# Residue replacements in a minibinder against uracil phosphoribosyltransferase homolog

The target was uracil phosphoribosyltransferase homolog from Amniota.

Target sequence: MQGETEPPGPRTASRGDFMFSADRLIRLVVEEGLNQLPYKECMVTTPTGYKYEGVKFEKGNCGVSIMRSGEAMEQGLRDCCRSIRIGKILIQSDEETQRAKVYYAKFPPDIYRRKVLLMYPILSTGNTVIEAVKVLIEHGVQPSVIILLSLFSTPHGAKSIIQEFPEITILTTEVHPVAPTHFGQKYFGTD

Starting binder: GKSIIKFIKRLLKKMKKEFEELFEEAEKNAKNPEELKEFDEAIYEAMNKSMIAIMAIVLKLEEEQ

Predicted starting complex, target first:
Amino acid sequence: MQGETEPPGPRTASRGDFMFSADRLIRLVVEEGLNQLPYKECMVTTPTGYKYEGVKFEKGNCGVSIMRSGEAMEQGLRDCCRSIRIGKILIQSDEETQRAKVYYAKFPPDIYRRKVLLMYPILSTGNTVIEAVKVLIEHGVQPSVIILLSLFSTPHGAKSIIQEFPEITILTTEVHPVAPTHFGQKYFGTD
Amino acid sequence: GKSIIKFIKRLLKKMKKEFEELFEEAEKNAKNPEELKEFDEAIYEAMNKSMIAIMAIVLKLEEEQ
Repeated sequence: MQGETEPPGPRTASRGDFMFSADRLIRLVVEEGLNQLPYKECMVTTPTGYKYEGVKFEKGNCGVSIMRSGEAMEQGLRDCCRSIRIGKILIQSDEETQRAKVYYAKFPPDIYRRKVLLMYPILSTGNTVIEAVKVLIEHGVQPSVIILLSLFSTPHGAKSIIQEFPEITILTTEVHPVAPTHFGQKYFGTD
Repeated sequence: GKSIIKFIKRLLKKMKKEFEELFEEAEKNAKNPEELKEFDEAIYEAMNKSMIAIMAIVLKLEEEQ
């Protein structure tokens, strides 16, 4: 029994152990964000029941999430954003063409009046984001009001998006040409 | 303003580091390609939840401007 004192990340165990570690990480991120707000008013409530619901984005901004087929889309959205109106775009890659294909989109009917915060965690080729932005434009959203949030970005993907839509703001961490880890190869230009 | 953007970038950087570590641990601990795929999918789902949480925080901060 030597995983004894400090496993800094998930232990060598099961998928369940990784899921617990990931959920703990989500909670830590939310707590960090709440420390930038009137924290004491909101400590008791999880994000799914949080008081942020009071001034929902009817007057201002709309979040849009890009989902892949087969993801637990509804559960994630309801847990974190039940009181926030978030549009959804379901996109899959077509294996024959390697192109992103939009299967449906669901937005508030007044999205054309709103600033849009578009979320996509891993920006590799940019193709999925480009298709999502096209759908937003079809619904009247101006590219100049779109902010893309991404966690992992490549220069190729970011460049492709900006070449197509120069007015979009991309908000991400440091842009990496190729990640040096196995995860980077899987997400930034291998699979 | 700019303090909000700086705060968002700090959160994203912290998350990126944590998820990089999770992906590395998954690679080290998976016994075969199928188990690695299961670990990666679980981590990817957690990334989506985390990004949604950041999105909610950002939208709330913008509301308070």

All structures and binding effects reported here were computed, and none was measured.

## 1. Lys16Met + Glu25Lys

In the binder's first helix, Lys16 lay against target Leu151, Phe152 and Thr173 and hydrogen-bonded to His176, while binder Glu25 touched target Phe18. After Lys16Met + Glu25Lys, the binder lost predicted affinity, and the starting design remained the running best.

The variant could not be placed reliably on the target. Methionine cannot reproduce lysine's hydrogen bond, but the cause of the loss remained unresolved.

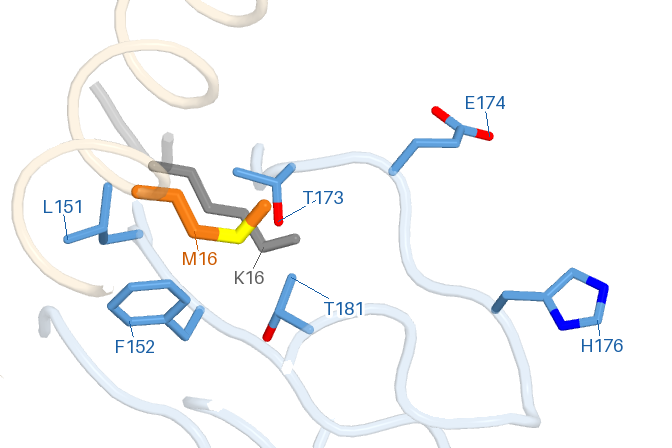
Lys16Met near target Leu151, Phe152, Thr173 and His176, with the old side chain gray, the new one orange and target residues blue. Throughout, dashed lines are the polar contacts of just the one model drawn; the text follows the consensus of the predictions, so the two can differ.

## 2. Lys9Met + Leu11Met

In the first helix, Lys9 rested on target Leu171, and Leu11 grazed target Val29 and Gly33. Predicted affinity for Lys9Met + Leu11Met was higher, making it the running best.

Met11 settled against target Val29 and Glu32, whereas Met9 only brushed target Thr172 and Thr173. Binder Ile8 also gained target Leu149. The longer, flexible Met11 may have reached the target helix more easily, although its contribution was not isolated.

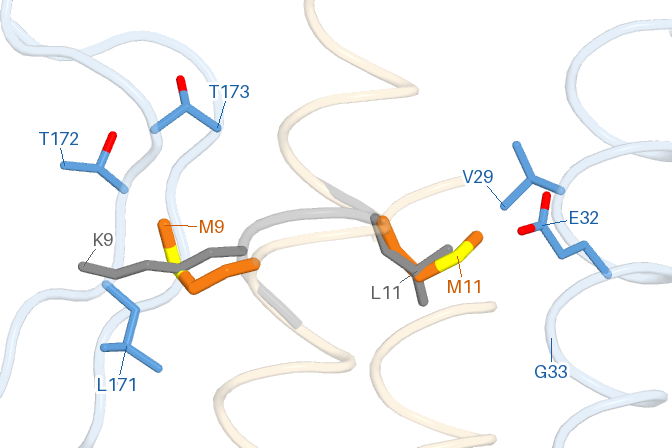
Leu11Met and Lys9Met near target Val29, Glu32, Leu171 and Thr173.

## 3. Lys31Tyr + Glu63Tyr

Neither Lys31, in the binder's loop, nor Glu63, in its second helix, had a persistent target contact. Modelled binding for Lys31Tyr + Glu63Tyr seemed weaker than for the running best, which was retained.

The tyrosines reached target Arg11 and Arg85, respectively, but binder Lys16 lost target His176 and binder Leu36 lost target His182. The added contacts apparently did not compensate.

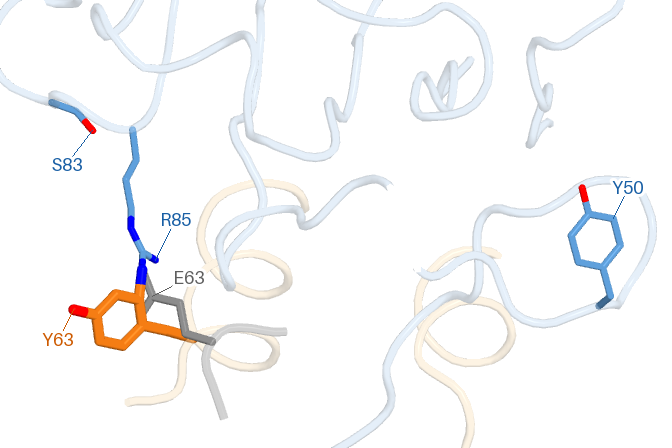
Glu63Tyr near target Tyr50, Ser83 and Arg85.

## 4. Leu22Phe + Glu25Asp + Glu35Arg + Asn48Gly

In the first helix, Leu22 skimmed target Phe18, Ser21, Ala22 and Leu25, and Glu25 met target Phe18. In the second, Glu35 had no stable partner and Asn48 touched target Pro121. Per the model, these replacements probably lowered affinity greatly, and none was kept.

No dependable binding arrangement emerged. Phenylalanine may have crowded the target helix, and glycine may have destabilized the binder's own.

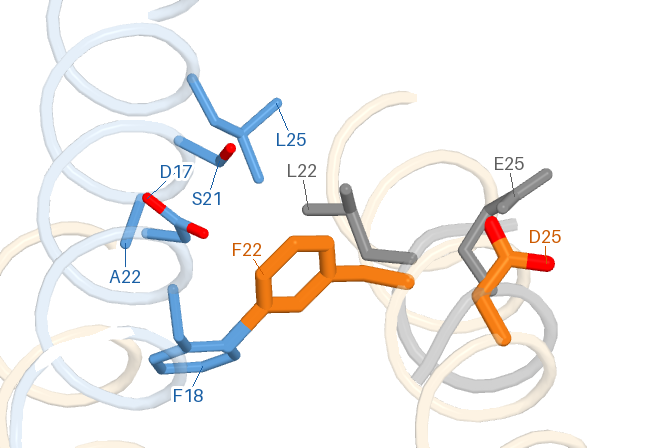
Leu22Phe and Glu25Asp near target Phe18, Ser21, Ala22 and Leu25.

## 5. Leu22Met + Asp40Phe

Binder Leu22 sat loosely over the target helix bearing Phe18, while Asp40, in the second helix, lay against target His182 and Phe183. After Leu22Met + Asp40Phe, the binder gained predicted affinity and became the running best.

Met22 engaged target Phe18 and Ser21, and Phe40 joined target Phe183, Tyr187 and Phe188. That aromatic cluster plausibly suited a ring better than a carboxylate, while methionine could adapt to the helix surface. Either replacement could have driven the gain.

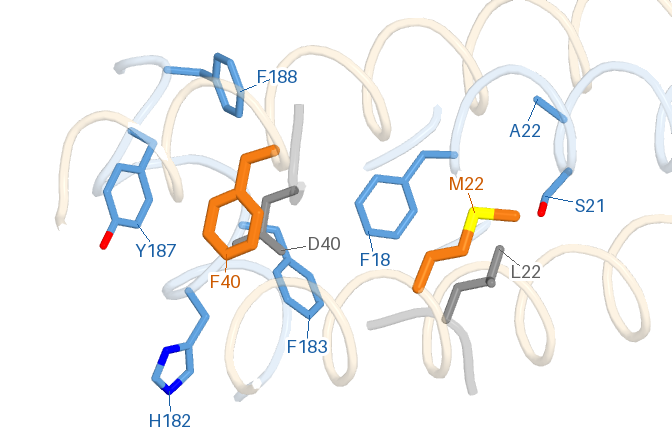
Asp40Phe and Leu22Met near target Phe18, Ser21, Phe183, Tyr187 and Phe188.

## 6. Glu18Pro + Phe23Met + Lys37Arg

Binder Glu18 and Phe23, in the first helix, touched target Leu25 and Phe152, respectively, and Lys37, in the second, touched target Tyr187. The variant's predicted affinity was far below that of the running best, and it was discarded.

Its placement was too uncertain to assign contacts. Proline, which lacks a backbone amide hydrogen, may have disrupted the first helix, though the other replacements could have contributed.

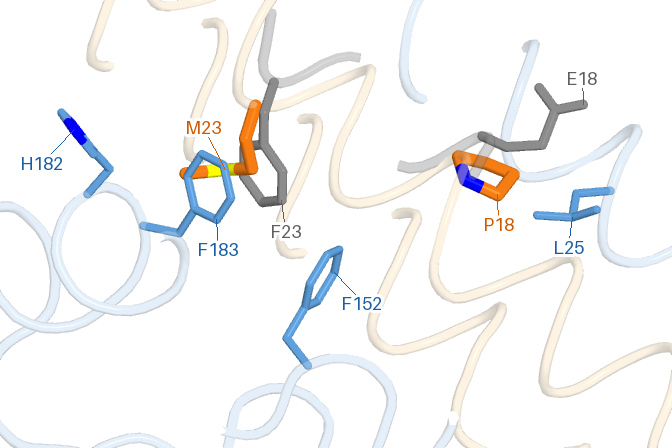
Phe23Met and Glu18Pro, overlaid on the earlier design's pose, near target Leu25, Phe152 and Phe183.

## 7. Ser3Lys + Glu62Met

Near the binder's termini, Ser3 touched target Tyr39 and Glu62 hydrogen-bonded to target Asn61. Computed binding strength for Ser3Lys + Glu62Met seemed level with the running best, which stayed unchanged.

Lys3 held no lasting contact, and Met62 lay against target Asn61 without hydrogen bonding. New nonpolar contacts, including binder Leu59 with target Ile84 and Leu117, may have offset the lost polar ones.

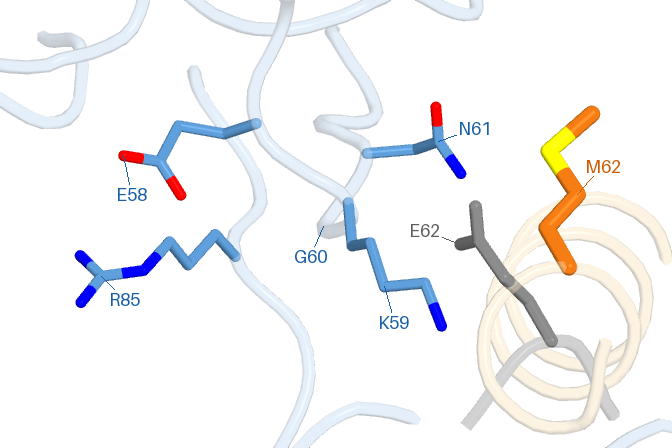
Glu62Met near target Lys59, Gly60, Asn61 and Arg85.

## 8. Glu27Met + Ala46Trp

Glu27, in the first helix, grazed target Phe183, and Ala46, in the second, rested on target Ala22. Per the model, Glu27Met + Ala46Trp probably left affinity about the same, and it was not adopted.

Met27 found no steady partner, while Trp46 covered target Ala22 and Ile26. The binder shifted, its Phe19 losing target Leu25 and gaining Pro180. The large ring seemed to be accommodated by trading contacts.

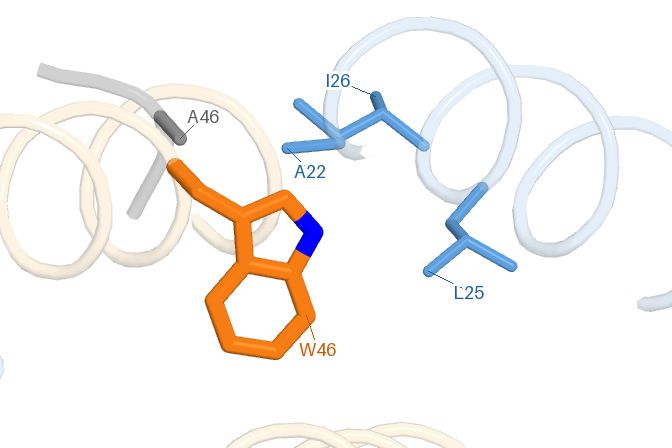
Ala46Trp near target Ala22, Leu25 and Ile26.

## 9. Ile4Leu + Ala42Lys + Ser50Ala + Ile57Leu

Binder Ile4 contacted target Phe57. Along the second helix, Ala42 met target Arg15, Ser50 brushed target Ala22, Leu25 and Ile26, and Ile57 lay on target Val30 and Gly33. After these replacements, predicted affinity fell, so the running best stood.

Leu4 only skimmed target Asn61, as Lys42 did target Met19 and Ala50 did target Ile26. Leu57 exchanged target Val30 for Leu34. Binder Glu45 lost its salt bridge to target Arg15, perhaps disturbed by the nearby lysine. Altered packing was another possible cause of the decline.

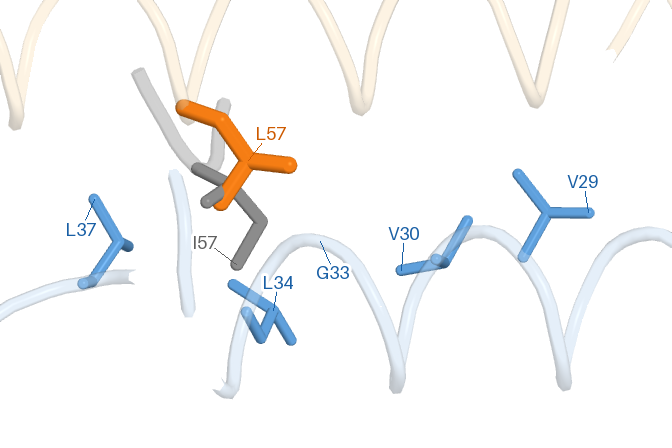
Ile57Leu near target Val30, Gly33 and Leu34.

## 10. Met9His + Lys16Glu + Leu59Glu

Binder Met9 touched target Leu171, Lys16 hydrogen-bonded to target Thr173 and His176, and Leu59, late in the second helix, contacted target Asn61 and Ile86. The variant had lower predicted affinity than the running best and was dropped.

His9 hydrogen-bonded to the backbone of target Thr172, and Glu16 preserved the lysine's hydrogen-bond partners. Glu59 made only glancing contact with target Gly60 and Asn61. Placing a charge beside a largely nonpolar patch was a plausible, though not isolated, cost.

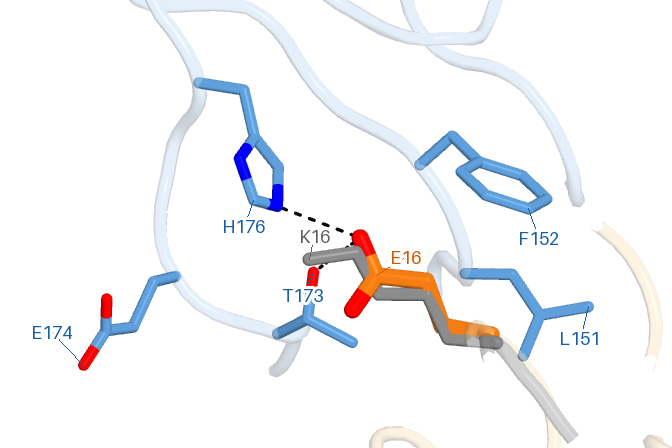
Lys16Glu near target Phe152, Thr173, Glu174 and His176.

## 11. Glu25Lys + Ile57Val + Glu62Met

Binder Glu25 lightly touched target Thr12, Ala13 and Phe18, Ile57 lay on target Val30 and Gly33, and Glu62 hydrogen-bonded to target Asn61. Modelled binding for this variant seemed stronger, and it became the running best.

Lys25 met target Thr12, Val57 added target Val29, and Met62 stayed against target Asn61. The smaller valine may have let the helices fit more closely. Glu25Lys and Glu62Met had appeared in weaker and level variants, respectively, so Ile57Val was a candidate for the gain, but the accompanying replacements differed.

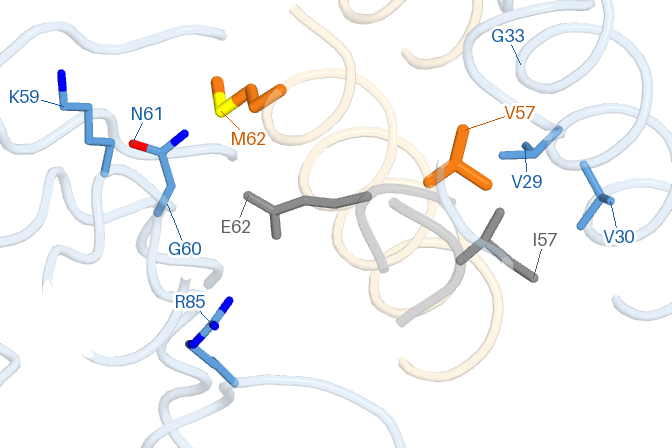
Ile57Val and Glu62Met near target Val29, Val30, Gly33 and Asn61.

## 12. Met15Glu + Glu18Asp + Gln65Val

In the first helix, Met15 contacted target Leu25 and Leu151, and Glu18 formed a salt bridge with target Arg24 while touching Leu25. The binder's terminal Gln65 had no regular partner. Per the model, these replacements probably lowered affinity, and they were not carried forward.

Glu15 touched target Val29 instead of the leucines, Asp18 kept target Leu25 without the salt bridge, and Val65 remained free. A carboxylate probably suited the nonpolar site at position 15 poorly, and aspartate may have been too short to reach target Arg24.

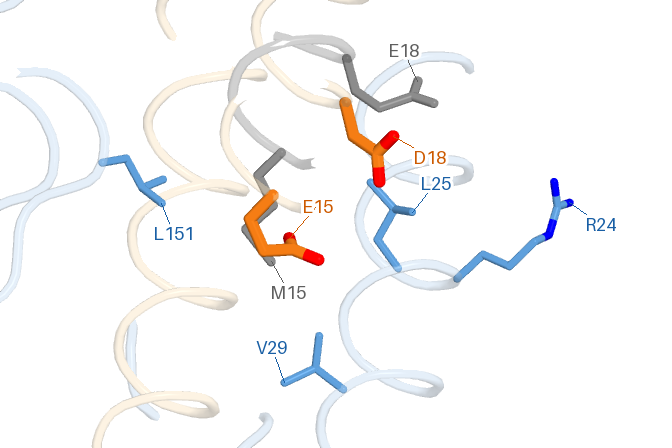
Met15Glu and Glu18Asp near target Arg24, Leu25, Val29 and Leu151.

## 13. Lys16Ala + Asn48Glu + Lys49Arg + Lys60Ile

Binder Lys16 now rested on target Phe152 and Thr173 without hydrogen bonding. In the second helix, Asn48 grazed target Met119 and Pro121, Lys49 touched target Met19, and Lys60 had no sustained contact. After these replacements, the binder gained predicted affinity and became the running best.

Ile60 engaged target Leu34, Leu37 and Ile84, and Ala16 preserved the lysine's contacts. Glu48 brushed target Arg68, which gained a salt bridge to binder Glu41. Arg49 kept target Met19 but approached the like-charged target Arg15. Added hydrophobic burial at position 60 was a likely contributor, although it was not tested alone.

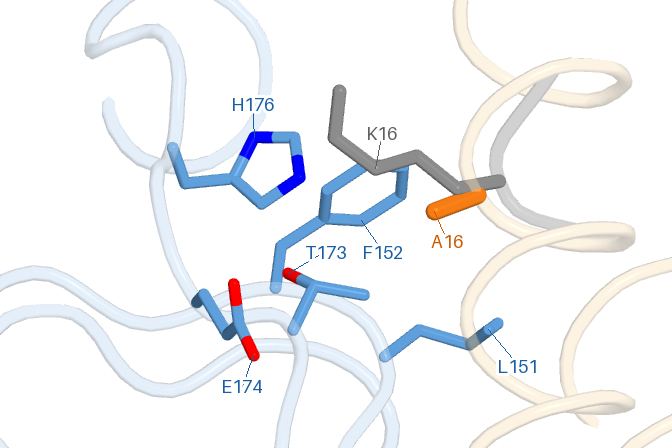
Lys16Ala near target Leu151, Phe152, Thr173 and His176.

## 14. Ile5Arg + Phe39Asp

Ile5, in the first helix, lacked a stable contact, and Phe39, in the second, lay against target Ala13 and Phe18. Predicted affinity for Ile5Arg + Phe39Asp was similar to that of the running best, which was kept.

Arg5 reached target Leu171, while Asp39 retained target Phe18 and formed a salt bridge with target Arg11. These gains may have balanced removal of the aromatic ring.

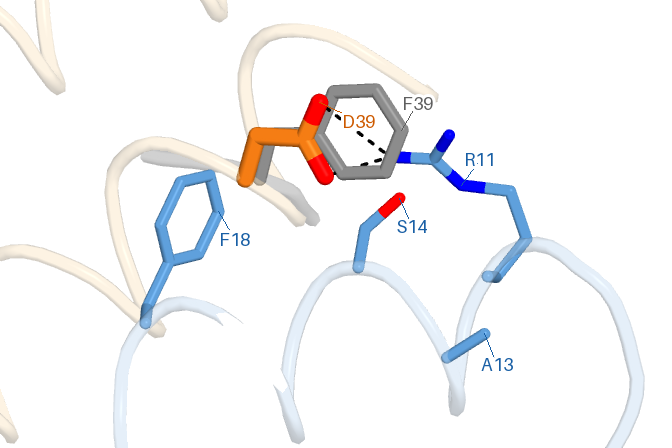
Phe39Asp near target Arg11, Ala13, Ser14 and Phe18.

## 15. Ala46Trp + Met55Trp

In the second helix, Ala46 skimmed target Phe18, Met19 and Ala22, and Met55 sat on the target's strands at Gly63, Ile86 and Leu117. Computed binding for Ala46Trp + Met55Trp seemed far weaker than for the running best, and the variant was rejected.

Trp46 contacted target Met19, Ala22 and Ile26. Trp55 added target Val64, Leu77 and Met119 and hydrogen-bonded to the backbone of target Leu117. However, binder Glu41 lost its salt bridge to target Arg68, and binder Tyr44 lost target Pro121, suggesting that the bulk displaced the helix. Because Ala46Trp had been tolerated in variant 8, Met55Trp or the pairing was the likelier cause.

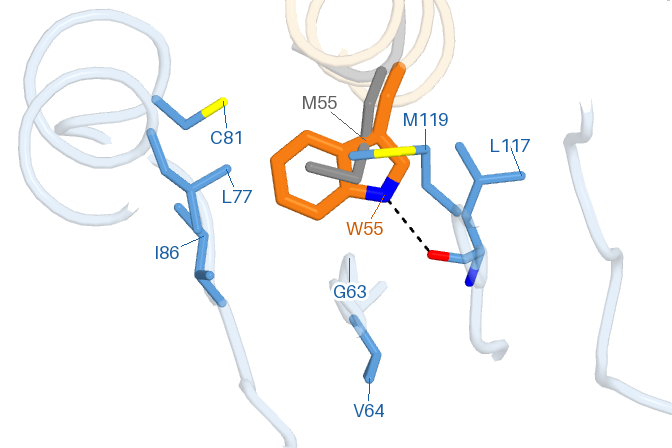
Met55Trp near target Gly63, Val64, Leu77, Ile86, Leu117 and Met119.

## The resulting design and the target's preferences

Variant 13 was the best overall, with a confidently modelled interface and far better predicted binding than the start. It carried Lys9Met + Leu11Met + Lys16Ala + Leu22Met + Glu25Lys + Asp40Phe + Asn48Glu + Lys49Arg + Ile57Val + Lys60Ile + Glu62Met.

Final binder: GKSIIKFIMRMLKKMAKEFEEMFEKAEKNAKNPEELKEFFEAIYEAMERSMIAIMAVVLILMEEQ

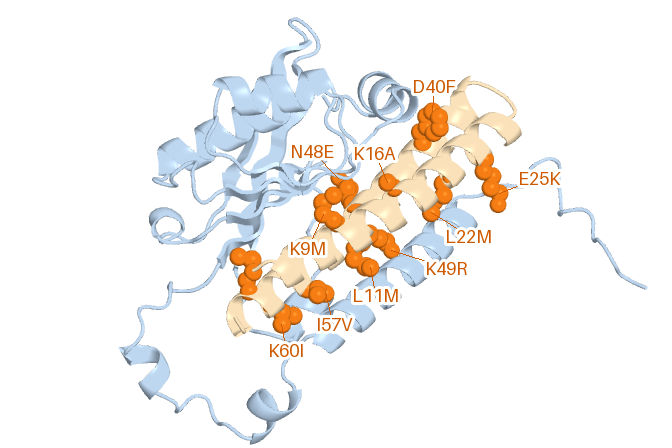
The final complex, with the target pale blue, the binder pale orange and side chains differing from the start as orange spheres.

The predictions favored a broad nonpolar face across both binder helices, although every positional preference was inferred from grouped replacements. On the first helix, they favored flexible methionines at 11, 15 and 22 along the target helix spanning Phe18 to Val29. Binder Ile8, Leu12 and Phe19, never varied, covered target Leu149, Leu151 and Phe152, and alanine sufficed at binder position 16.

On the second helix, they favored an aromatic ring at 40 against target Phe183, Tyr187 and Phe188, and methionine at 55 on the target's strands, beside the unvaried binder Met47 and Met51. Compact valine suited position 57, facing target Gly33, and isoleucine suited 60, facing target Leu34, Leu37 and Ile84. Around this face, binder glutamates at 18, 41 and 45 paired with target Arg24, Arg68 and Arg15, respectively.

The predictions disfavored variants with proline or glycine within a helix, carboxylates at the nonpolar binder positions 15 and 59, or bulky rings at 22 and 55. They favored side chains that filled the available space while preserving the surrounding fit.